# Substitutions in a minibinder against the glycerol uptake operon antiterminator

A tryptophan near the amino terminus marked one edge of the site on the target, the bacterial glycerol uptake operon antiterminator regulatory protein. The binder was a helical miniprotein of 65 residues. All structures and binding effects described here were a prediction model's estimates, and none was measured.

Target sequence: MWDGFFKNIINNPIVAAINDLNKAEAAINSPCKIIFLLAGDIFNIKSIVDRVKENHKLIYVHIDLMEGFSKDIIALRFINENIGPDGIITTRGNIVKAAKEMNIFAIQRLFVLDSLSLDTGIKSIRSTRPDAIEILPGIMPRVTKAIHSETKIPVITGGLISKKDDVIQNLRSGAIGVSTSKEEIWYM

Starting binder: MTREEKRRAVRELKRLAREIAEEFGEEVSVKALFRLAEFAVERGKADEYLEAFREKRERLRRRLQ

Here is the predicted structure of the unmutated complex.
């Protein structure tokens, strides 16, 4: 539960994001302890989750992006009971709420493009209370500070993380972790 | 936990976070660890996080050897 995610992100704050399944093996073999699965379908998701867990890593599935599943609570229940990821990622507040009620680790993903989307995102987080927040794109320190101040929920940043300096900058802004699909960053 | 007990726990976690950041430089963000410390205490998880911080320090020290 919390022990797994937060213990592992304290250990290594770089999260391997798999948006291309051809890179799944590279992510599994990397130093990253946490994997965000951002691609997949009803046929292959279980084998990927099993592979990651067999290699002593945590895997969080972005359920909005998994093909072949309804976007509803029944699909959430199926994924939790039959596929068994360590938690889920979603942009959808109703799914965050349902996951919390079912004792499923929930990461709420927010796209922060302007002050309106920031304010809307904070309001949503106050209502849904996810276990962690992922914000995109790579952030300014003020956005990370604002979300943490207003919600007290830990923040992970993602998107446009292409260099080691991007990772350092995001961590210095107070993000507890950084999600990236760039294989060379997984070895920082 | 009382307010004073929470303050004491946060101070202990932050002290350890500063020691880790001081020892290992740019690879460790003191601000990120401080936010985790505050989060841990508010959820009554200070002991678990203290142990996780200690494990991080020991792992990083082993990398130097």
């Amino acid at each position: 539960m919390w022990d797994g995610f937060f213990k592992n992100i304290i250990n290594n704050p770089i999260v391997a994001a798999i948006n291309d399944l051809n890179k799944a093996e590279a992510a599994i073999n990397s130093p990253c302890k946490i994997i965000f699965l951002l691609a997949g379908d009803i046929f292959n998701i279980k084998s990927i989750v099993d592979r990651v867990k067999e290699n002593h890593k945590l895997i969080y599935v972005h359920i909005d992006l998994m093909e072949g599943f309804s976007k509803d609570i029944i699909a959430l229940r199926f994924i939790n009971e039959n596929i068994g990821p360590d938690g889920i990622i979603t942009t959808r507040g109703n799914i965050v709420k349902a996951a919390k009620e079912m004792n499923i680790f929930a990461i709420q993903r927010l796209f922060v493009l302007d002050s309106l989307s920031l304010d809307t995102g904070i309001k949503s987080i106050r209502s849904t209370r996810p276990d962690a927040i992922e914000i995109l794109p790579g952030i300014m320190p003020r956005v990370t500070k604002a979300i943490h101040s207003e919600t007290k929920i830990p923040v992970i940043t993602g998107g446009l993380i292409s260099k080691k300096d991007d990772v350092i900058q995001n961590l210095r802004s107070g993000a507890i972790g950084v999600s990236t699909s760039k294989e060379e960053i997984w070895y920082m | 936990m009382t307010r004073e007990e929470k303050r004491r726990a946060v101070r202990e976690l932050k002290r350890l976070a500063r020691e880790i950041a001081e020892e290992f430089g740019e690879e460790v963000s003191v601000k990120a660890l401080f936010r985790l410390a505050e989060f841990a205490v508010e959820r009554g998880k200070a002991d678990e996080y203290l142990e996780a911080f200690r494990e991080k320090r020991e792992r990083l020290r082993r990398r130097l050897q």

In the starting model, the binder's third helix lay along the target's Trp2, Phe6, Lys7, Ile10 and Asn11. Its second helix reached across to the target's His148, Pro154, Gly174 and Ile176, while the preceding loop met target Leu171 and Arg172. Each candidate was made from the incumbent, the best design up to that point, and compared with it.

Candidate 1. Ala32Leu with Phe53Pro gave a large loss in predicted affinity. The binder's Ala32 had only grazed the target around Gly174, and its Phe53 had rested on target Ile10. No reliable pose emerged. Leucine may have crowded a tight spot, and proline probably disturbed the third helix, but the two effects could not be separated.

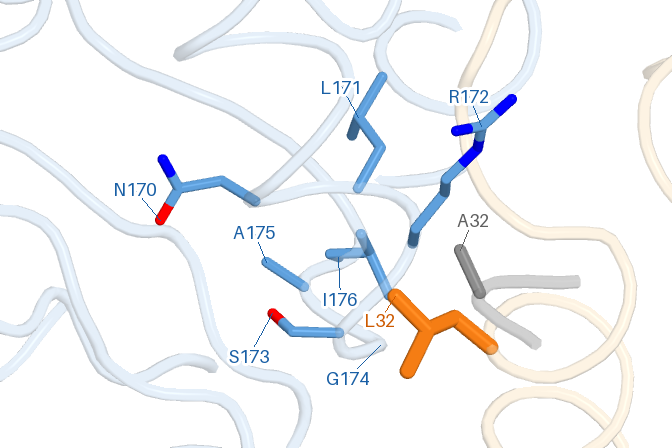
Ala32Leu overlaid on the earlier pose, with the old side chain gray, the new one orange, and target residues Asn170 to Ile176 blue. Throughout, dashed lines are the polar contacts of just the one model drawn; the text goes by what most predictions agree on, which may be fewer bonds.

Candidate 2. In the Ala32Ile and Lys45Met variant, modelled binding was far weaker than in the incumbent. The binder could not be placed with confidence. Its Lys45 had made no lasting contact, so a branched side chain wedged against the target's Gly174 loop was a plausible cause, although neither substitution was tested alone.

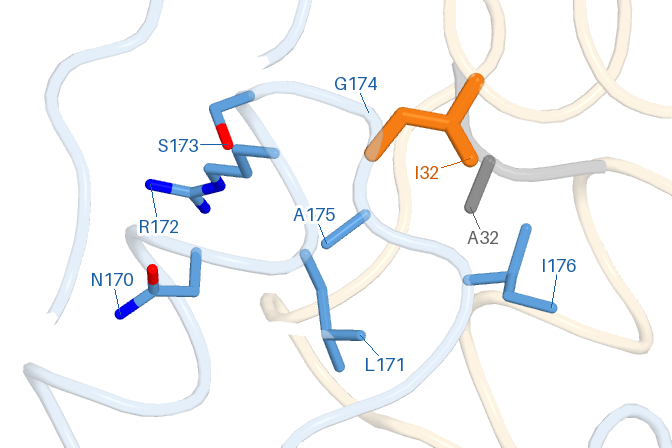
Ala32Ile overlaid on the earlier pose, beside target Leu171, Gly174 and Ile176.

Candidate 3. For Glu26Arg with Arg43Ala, the computed verdict on binding was strongly unfavorable. Binder Glu26 had formed a salt bridge with target Arg172, and reversing its charge presumably turned attraction into repulsion. Binder Arg43 had merely brushed target Trp2 and Phe6. The new complex was too uncertain to interpret.

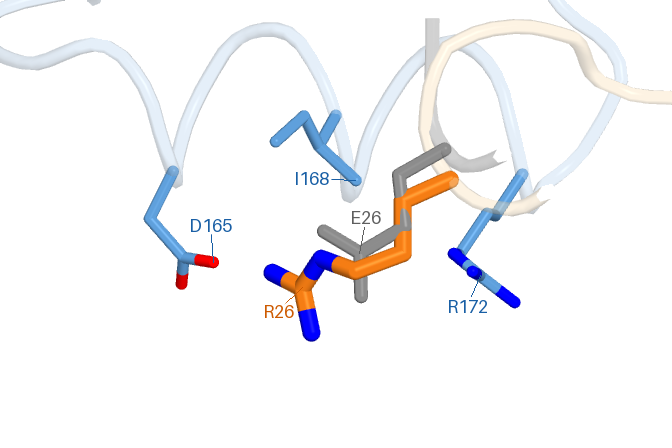
Glu26Arg with target Asp165, Ile168 and Arg172.

Candidate 4. Set against the incumbent, the Leu36Phe and Arg59Gln variant ranked far lower for predicted binding. The leucine had fitted against target Ile10 and Ile176, and the arginine had hydrogen-bonded to target Asn11. Without a dependable pose, I could only suppose that the ring was too bulky, the glutamine too short, or both.

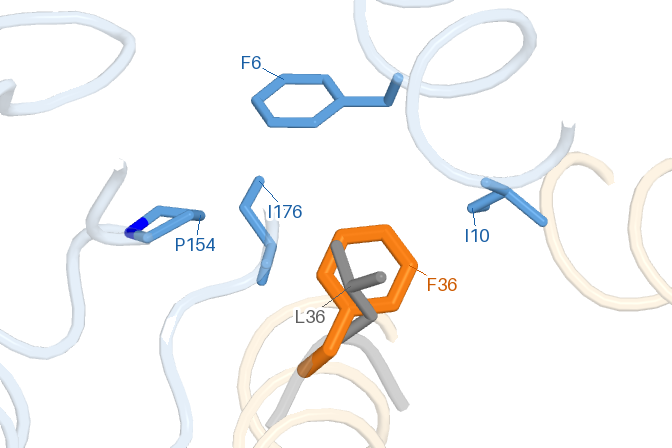
Leu36Phe overlaid on the earlier pose, among target Phe6, Ile10, Pro154 and Ile176.

Candidate 5. Arg35Lys with Glu55Asp brought a steep fall in predicted affinity. The arginine had hydrogen-bonded to the target backbone at Ser173 and Gly174, and the glutamate had paired with target Lys7. Both charges were preserved, yet the pose became uncertain, suggesting that reach and hydrogen-bond geometry mattered at one or both positions.

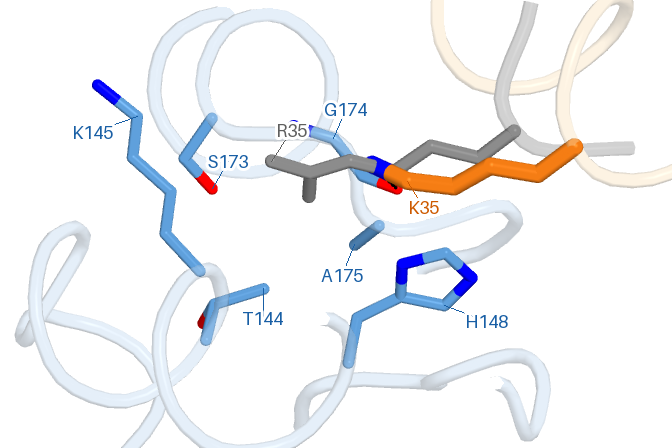
Arg35Lys with target His148, Ser173 and Gly174.

Candidate 6. With Arg35Leu and Glu48Asp, binding was predicted to be weaker than in the incumbent. Leucine could not supply the arginine's hydrogen bonds to the target backbone, and aspartate shortened a side chain that had leaned on target Trp2. Either might have contributed, and the model offered no trustworthy view of new contacts.

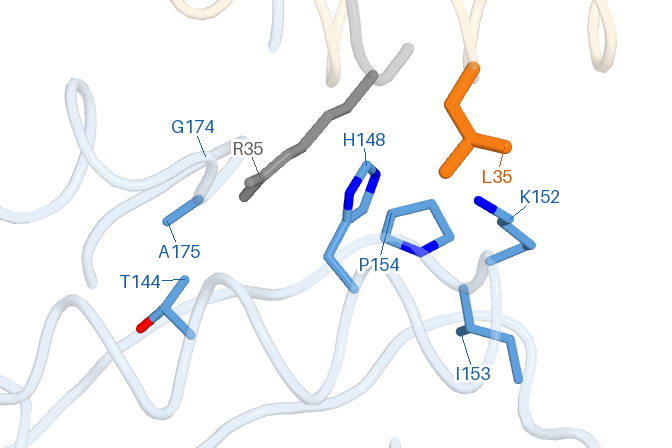
Arg35Leu with target His148, Lys152, Ile153 and Pro154.

Candidate 7. The prediction for Leu36Trp with Arg59Tyr was very unfavorable. The binder found no convincing placement. Tryptophan may have overfilled the space by target Ile10 and Ile176, while tyrosine was unlikely to reproduce the arginine's hydrogen bonds to the backbone and side chain of target Asn11.

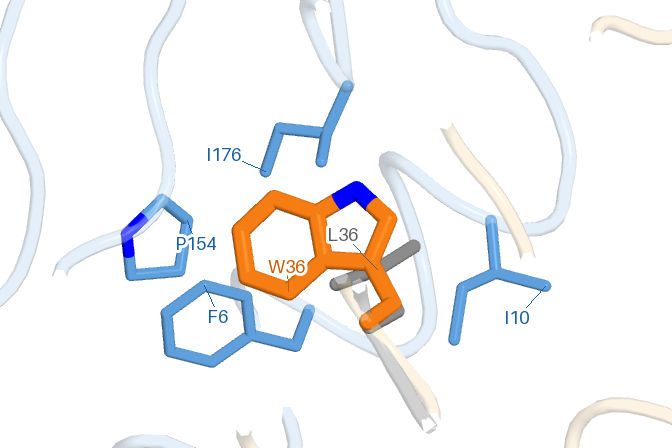
Leu36Trp overlaid on the earlier pose, among target Phe6, Ile10, Pro154 and Ile176.

Candidate 8. The Phe39Asp and Glu48Met variant ranked far below the incumbent in computed binding. Binder Phe39 had covered target Phe6 and Pro154, and binder Glu48 had touched target Trp2. Burying a carboxylate against nonpolar rings is usually costly, which offered one explanation, but there was no credible pose to check it against.

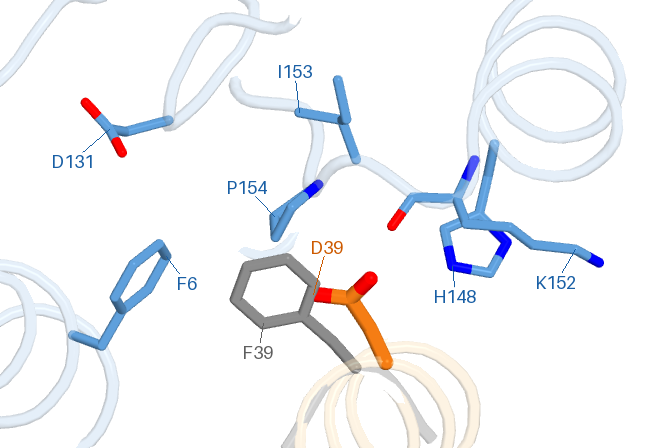
Phe39Asp overlaid on the earlier pose, near target Phe6, Lys152 and Pro154.

Candidate 9. Tyr49Ile with Lys56Ser produced a large drop in expected affinity. The tyrosine had spanned target Trp2, Phe6 and Ile10, while the lysine had lain against that isoleucine and hydrogen-bonded to its backbone. The smaller replacements probably fell short of these partners, though their arrangement remained unresolved.

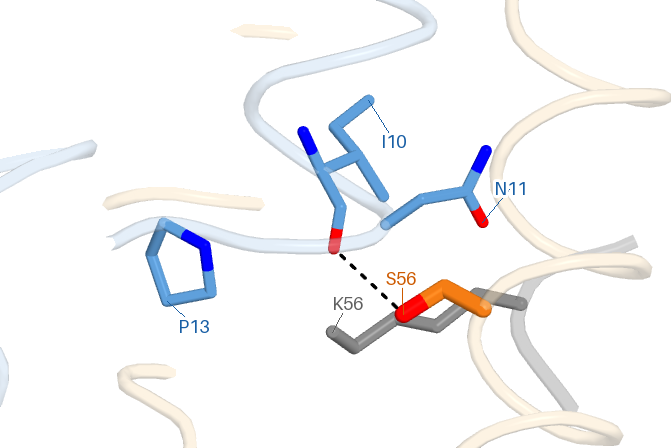
Lys56Ser with target Ile10, Asn11 and Pro13.

Candidate 10. In the Glu48Ser and Phe53Tyr variant, the modelled association was weaker than the incumbent's. Serine removed much of the side chain that had met target Trp2, and tyrosine added a hydroxyl to the ring beside target Ile10. The uncertain pose did not reveal which mattered.

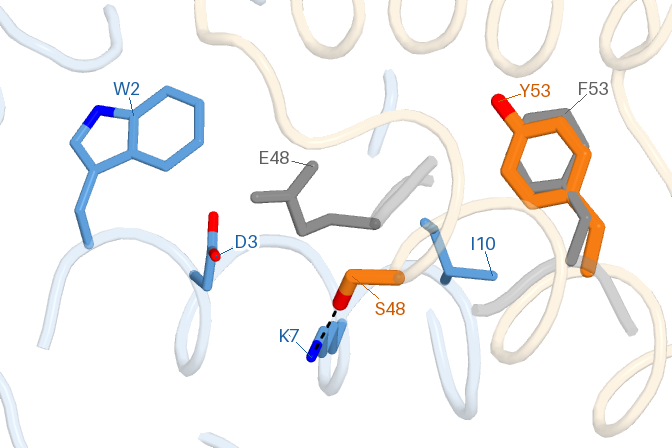
Glu48Ser and Phe53Tyr with target Trp2, Asp3, Lys7 and Ile10.

Candidate 11. For Ser29Leu with Lys31Val, the predicted effect on binding was heavily unfavorable. The serine had hydrogen-bonded to the backbone of target Leu171, and the lysine had stretched over target Ser173 and Gly174. No clear binding mode remained, perhaps because leucine lacked the hydroxyl and valine the reach.

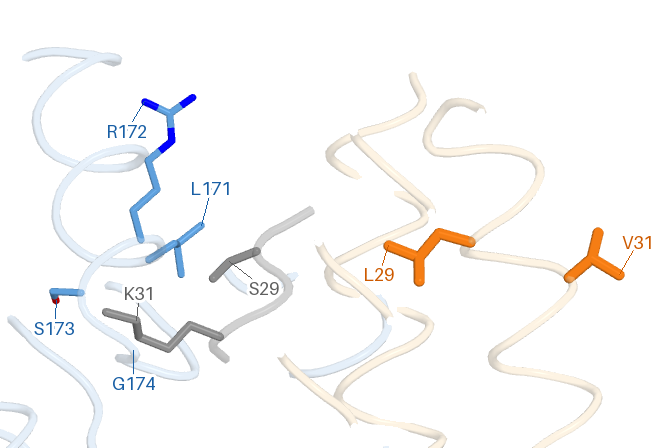
Ser29Leu and Lys31Val overlaid on the earlier pose, along target Leu171 to Gly174.

Candidate 12. Compared with the incumbent, Ser29Leu with Lys45Ser ranked far lower for predicted binding. The pose was again doubtful. Since binder Lys45 had no stable partner, this result was consistent with a need for a small polar residue against target Leu171, without proving it. The starting design was still the incumbent.

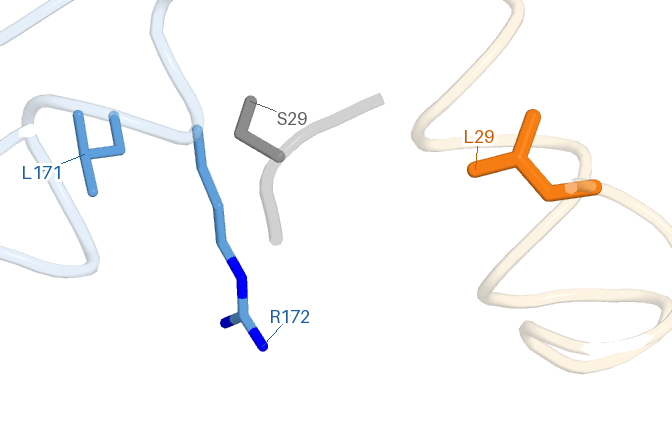
Ser29Leu overlaid on the earlier pose, beside target Leu171 and Arg172.

Candidate 13. Phe53Tyr alone gave a gain in predicted affinity and was carried forward. The ring stayed on target Ile10, so its own contacts did not explain the gain. Elsewhere, binder Ala32 settled against target Ile176, and binder Lys45 hydrogen-bonded to the backbone of target Met1. The result also implicated Glu48Ser in the loss seen in candidate 10.

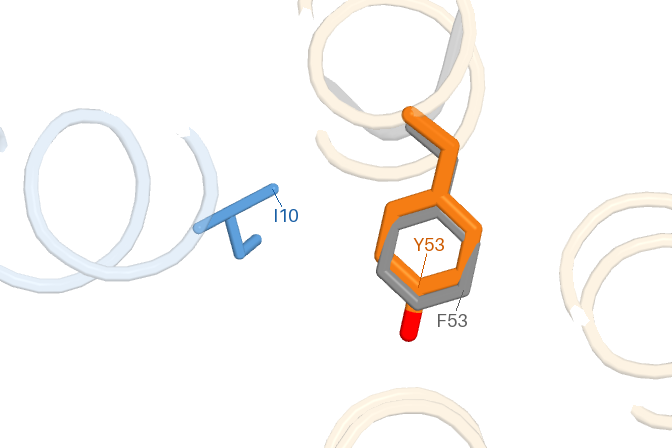
Phe53Tyr with target Ile10.

Candidate 14. With Phe39Leu and Tyr49Phe, modelled binding was far stronger than in the incumbent, and both were kept alongside Tyr53. The leucine retained target Phe6 and Pro154 as partners, while the new phenylalanine held target Phe6 and Ile10 but left Trp2. Binder Glu48 also left target Trp2 and approached the like-charged Asp3, and the hydrogen bond to target Met1 and salt bridge to target Lys7 disappeared. These contacts hardly accounted for so large a gain. A better nonpolar fit, or no longer having to desolvate a hydroxyl, might have contributed.

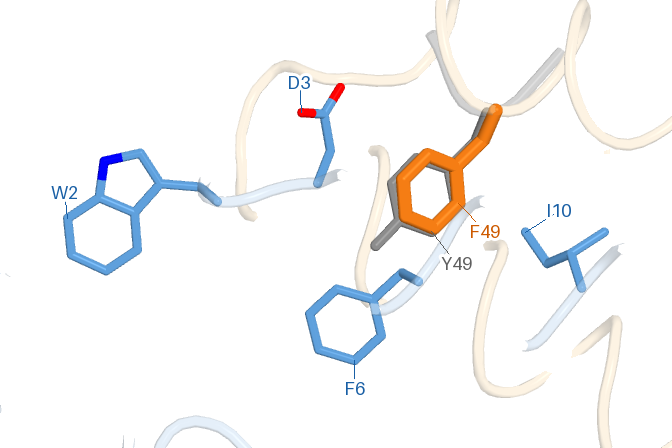
Tyr49Phe with target Trp2, Asp3, Phe6 and Ile10.

Candidate 15. The computed verdict on Arg35Ile with Leu39Phe was strongly unfavorable, and neither was kept. In the incumbent, binder Arg35 had hydrogen-bonded to target His148. Isoleucine gave up that bond and lay against target His148, Gly174 and Ile176, while the restored phenylalanine added target Trp2 to its partners. Despite some new contacts elsewhere, binder Phe49, Tyr53 and Arg59 lost their packing against target Phe6, Ile10 and Asn11, respectively. I inferred that altered bulk on the second helix had partly unseated the third.

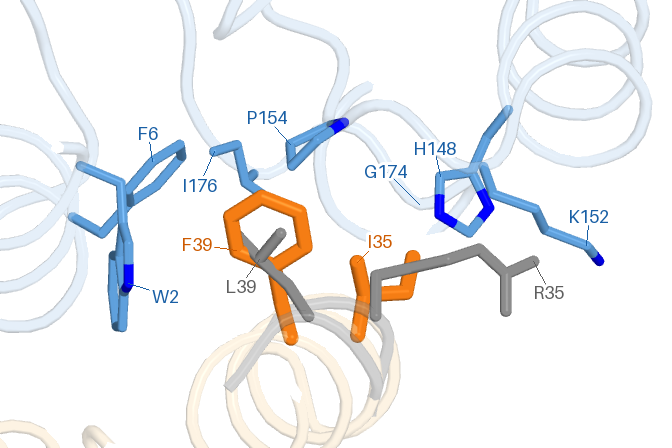
Arg35Ile and Leu39Phe with target Trp2, Phe6, His148, Pro154 and Ile176.

Candidate 16. The Ala32Gly and Arg35Leu variant ranked above the incumbent for predicted binding and replaced it. Leucine traded the hydrogen bond to target His148 for a broad contact across His148, Lys152, Ile153 and Pro154. Glycine only skimmed target Ile176, where alanine had rested. Binder Ser29 gained a hydrogen bond to the backbone of target Ala175, and binder Leu36 reached target Pro154, although binder Leu39 and Ala52 slipped off target Phe6 and Ile10, respectively. Removing a methyl group may have let the helix settle closer. Arg35Leu had also appeared in candidate 6, with the opposite outcome, so the accompanying substitutions evidently mattered.

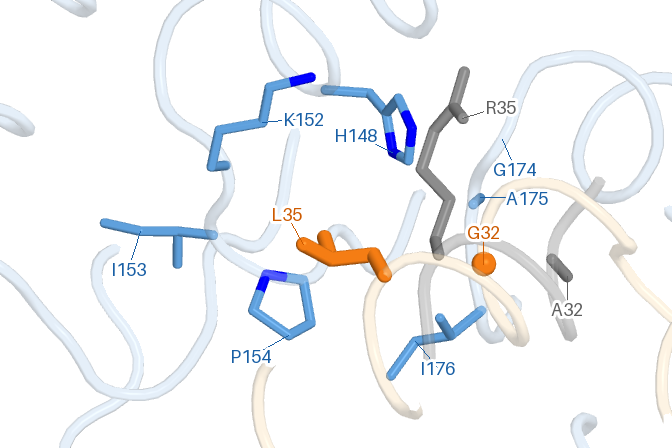
Arg35Leu and Ala32Gly with target His148, Lys152, Pro154, Gly174 and Ile176.

Candidate 16 was the best design overall, carrying Ala32Gly, Arg35Leu, Phe39Leu, Tyr49Phe and Phe53Tyr. It ranked far above the start for predicted binding, and its interface was modelled with confidence.

Final binder: MTREEKRRAVRELKRLAREIAEEFGEEVSVKGLFLLAELAVERGKADEFLEAYREKRERLRRRLQ

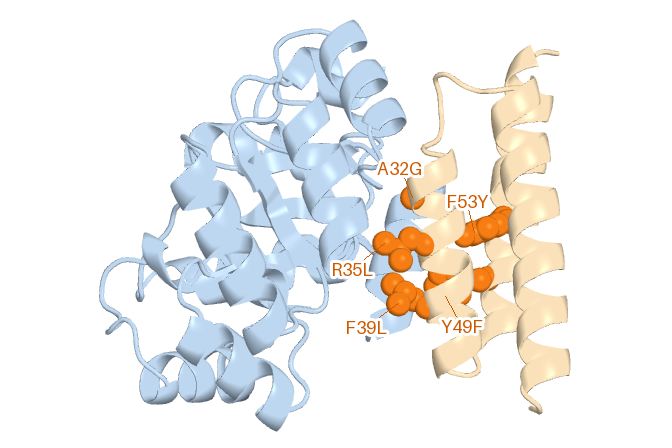
The final complex, with the target pale blue, the binder pale orange, and side chains that differ from the start as orange spheres.

Taken together, the predictions favored a binder with an aliphatic second helix and an aromatic third. Its leucines at 35, 36 and 39 gathered around target Pro154, with Leu36 extending to target Phe6, Ile10 and Ile176. Binder Phe49 covered the target's amino-terminal helix from Trp2 to Ile10, supported by binder Tyr53, the only substitution shown to help on its own. At the edges, the favored design kept polar side chains that could engage the target backbone: Ser29 at target Leu171 and Ala175, and Lys56 at target Ile10 and Asn11. Binder position 32 stayed very small.

The predictions disfavored variants with bulk at binder positions 29 or 32, an aromatic ring at 36, a carboxylate at 39, proline in the third helix, or a positive charge facing target Arg172. Shortening the side chains at 48, 55, 56 or 59 also accompanied losses. Nearly all these cautions came from paired substitutions in the starting design, so they applied more firmly to the combinations than to any single residue.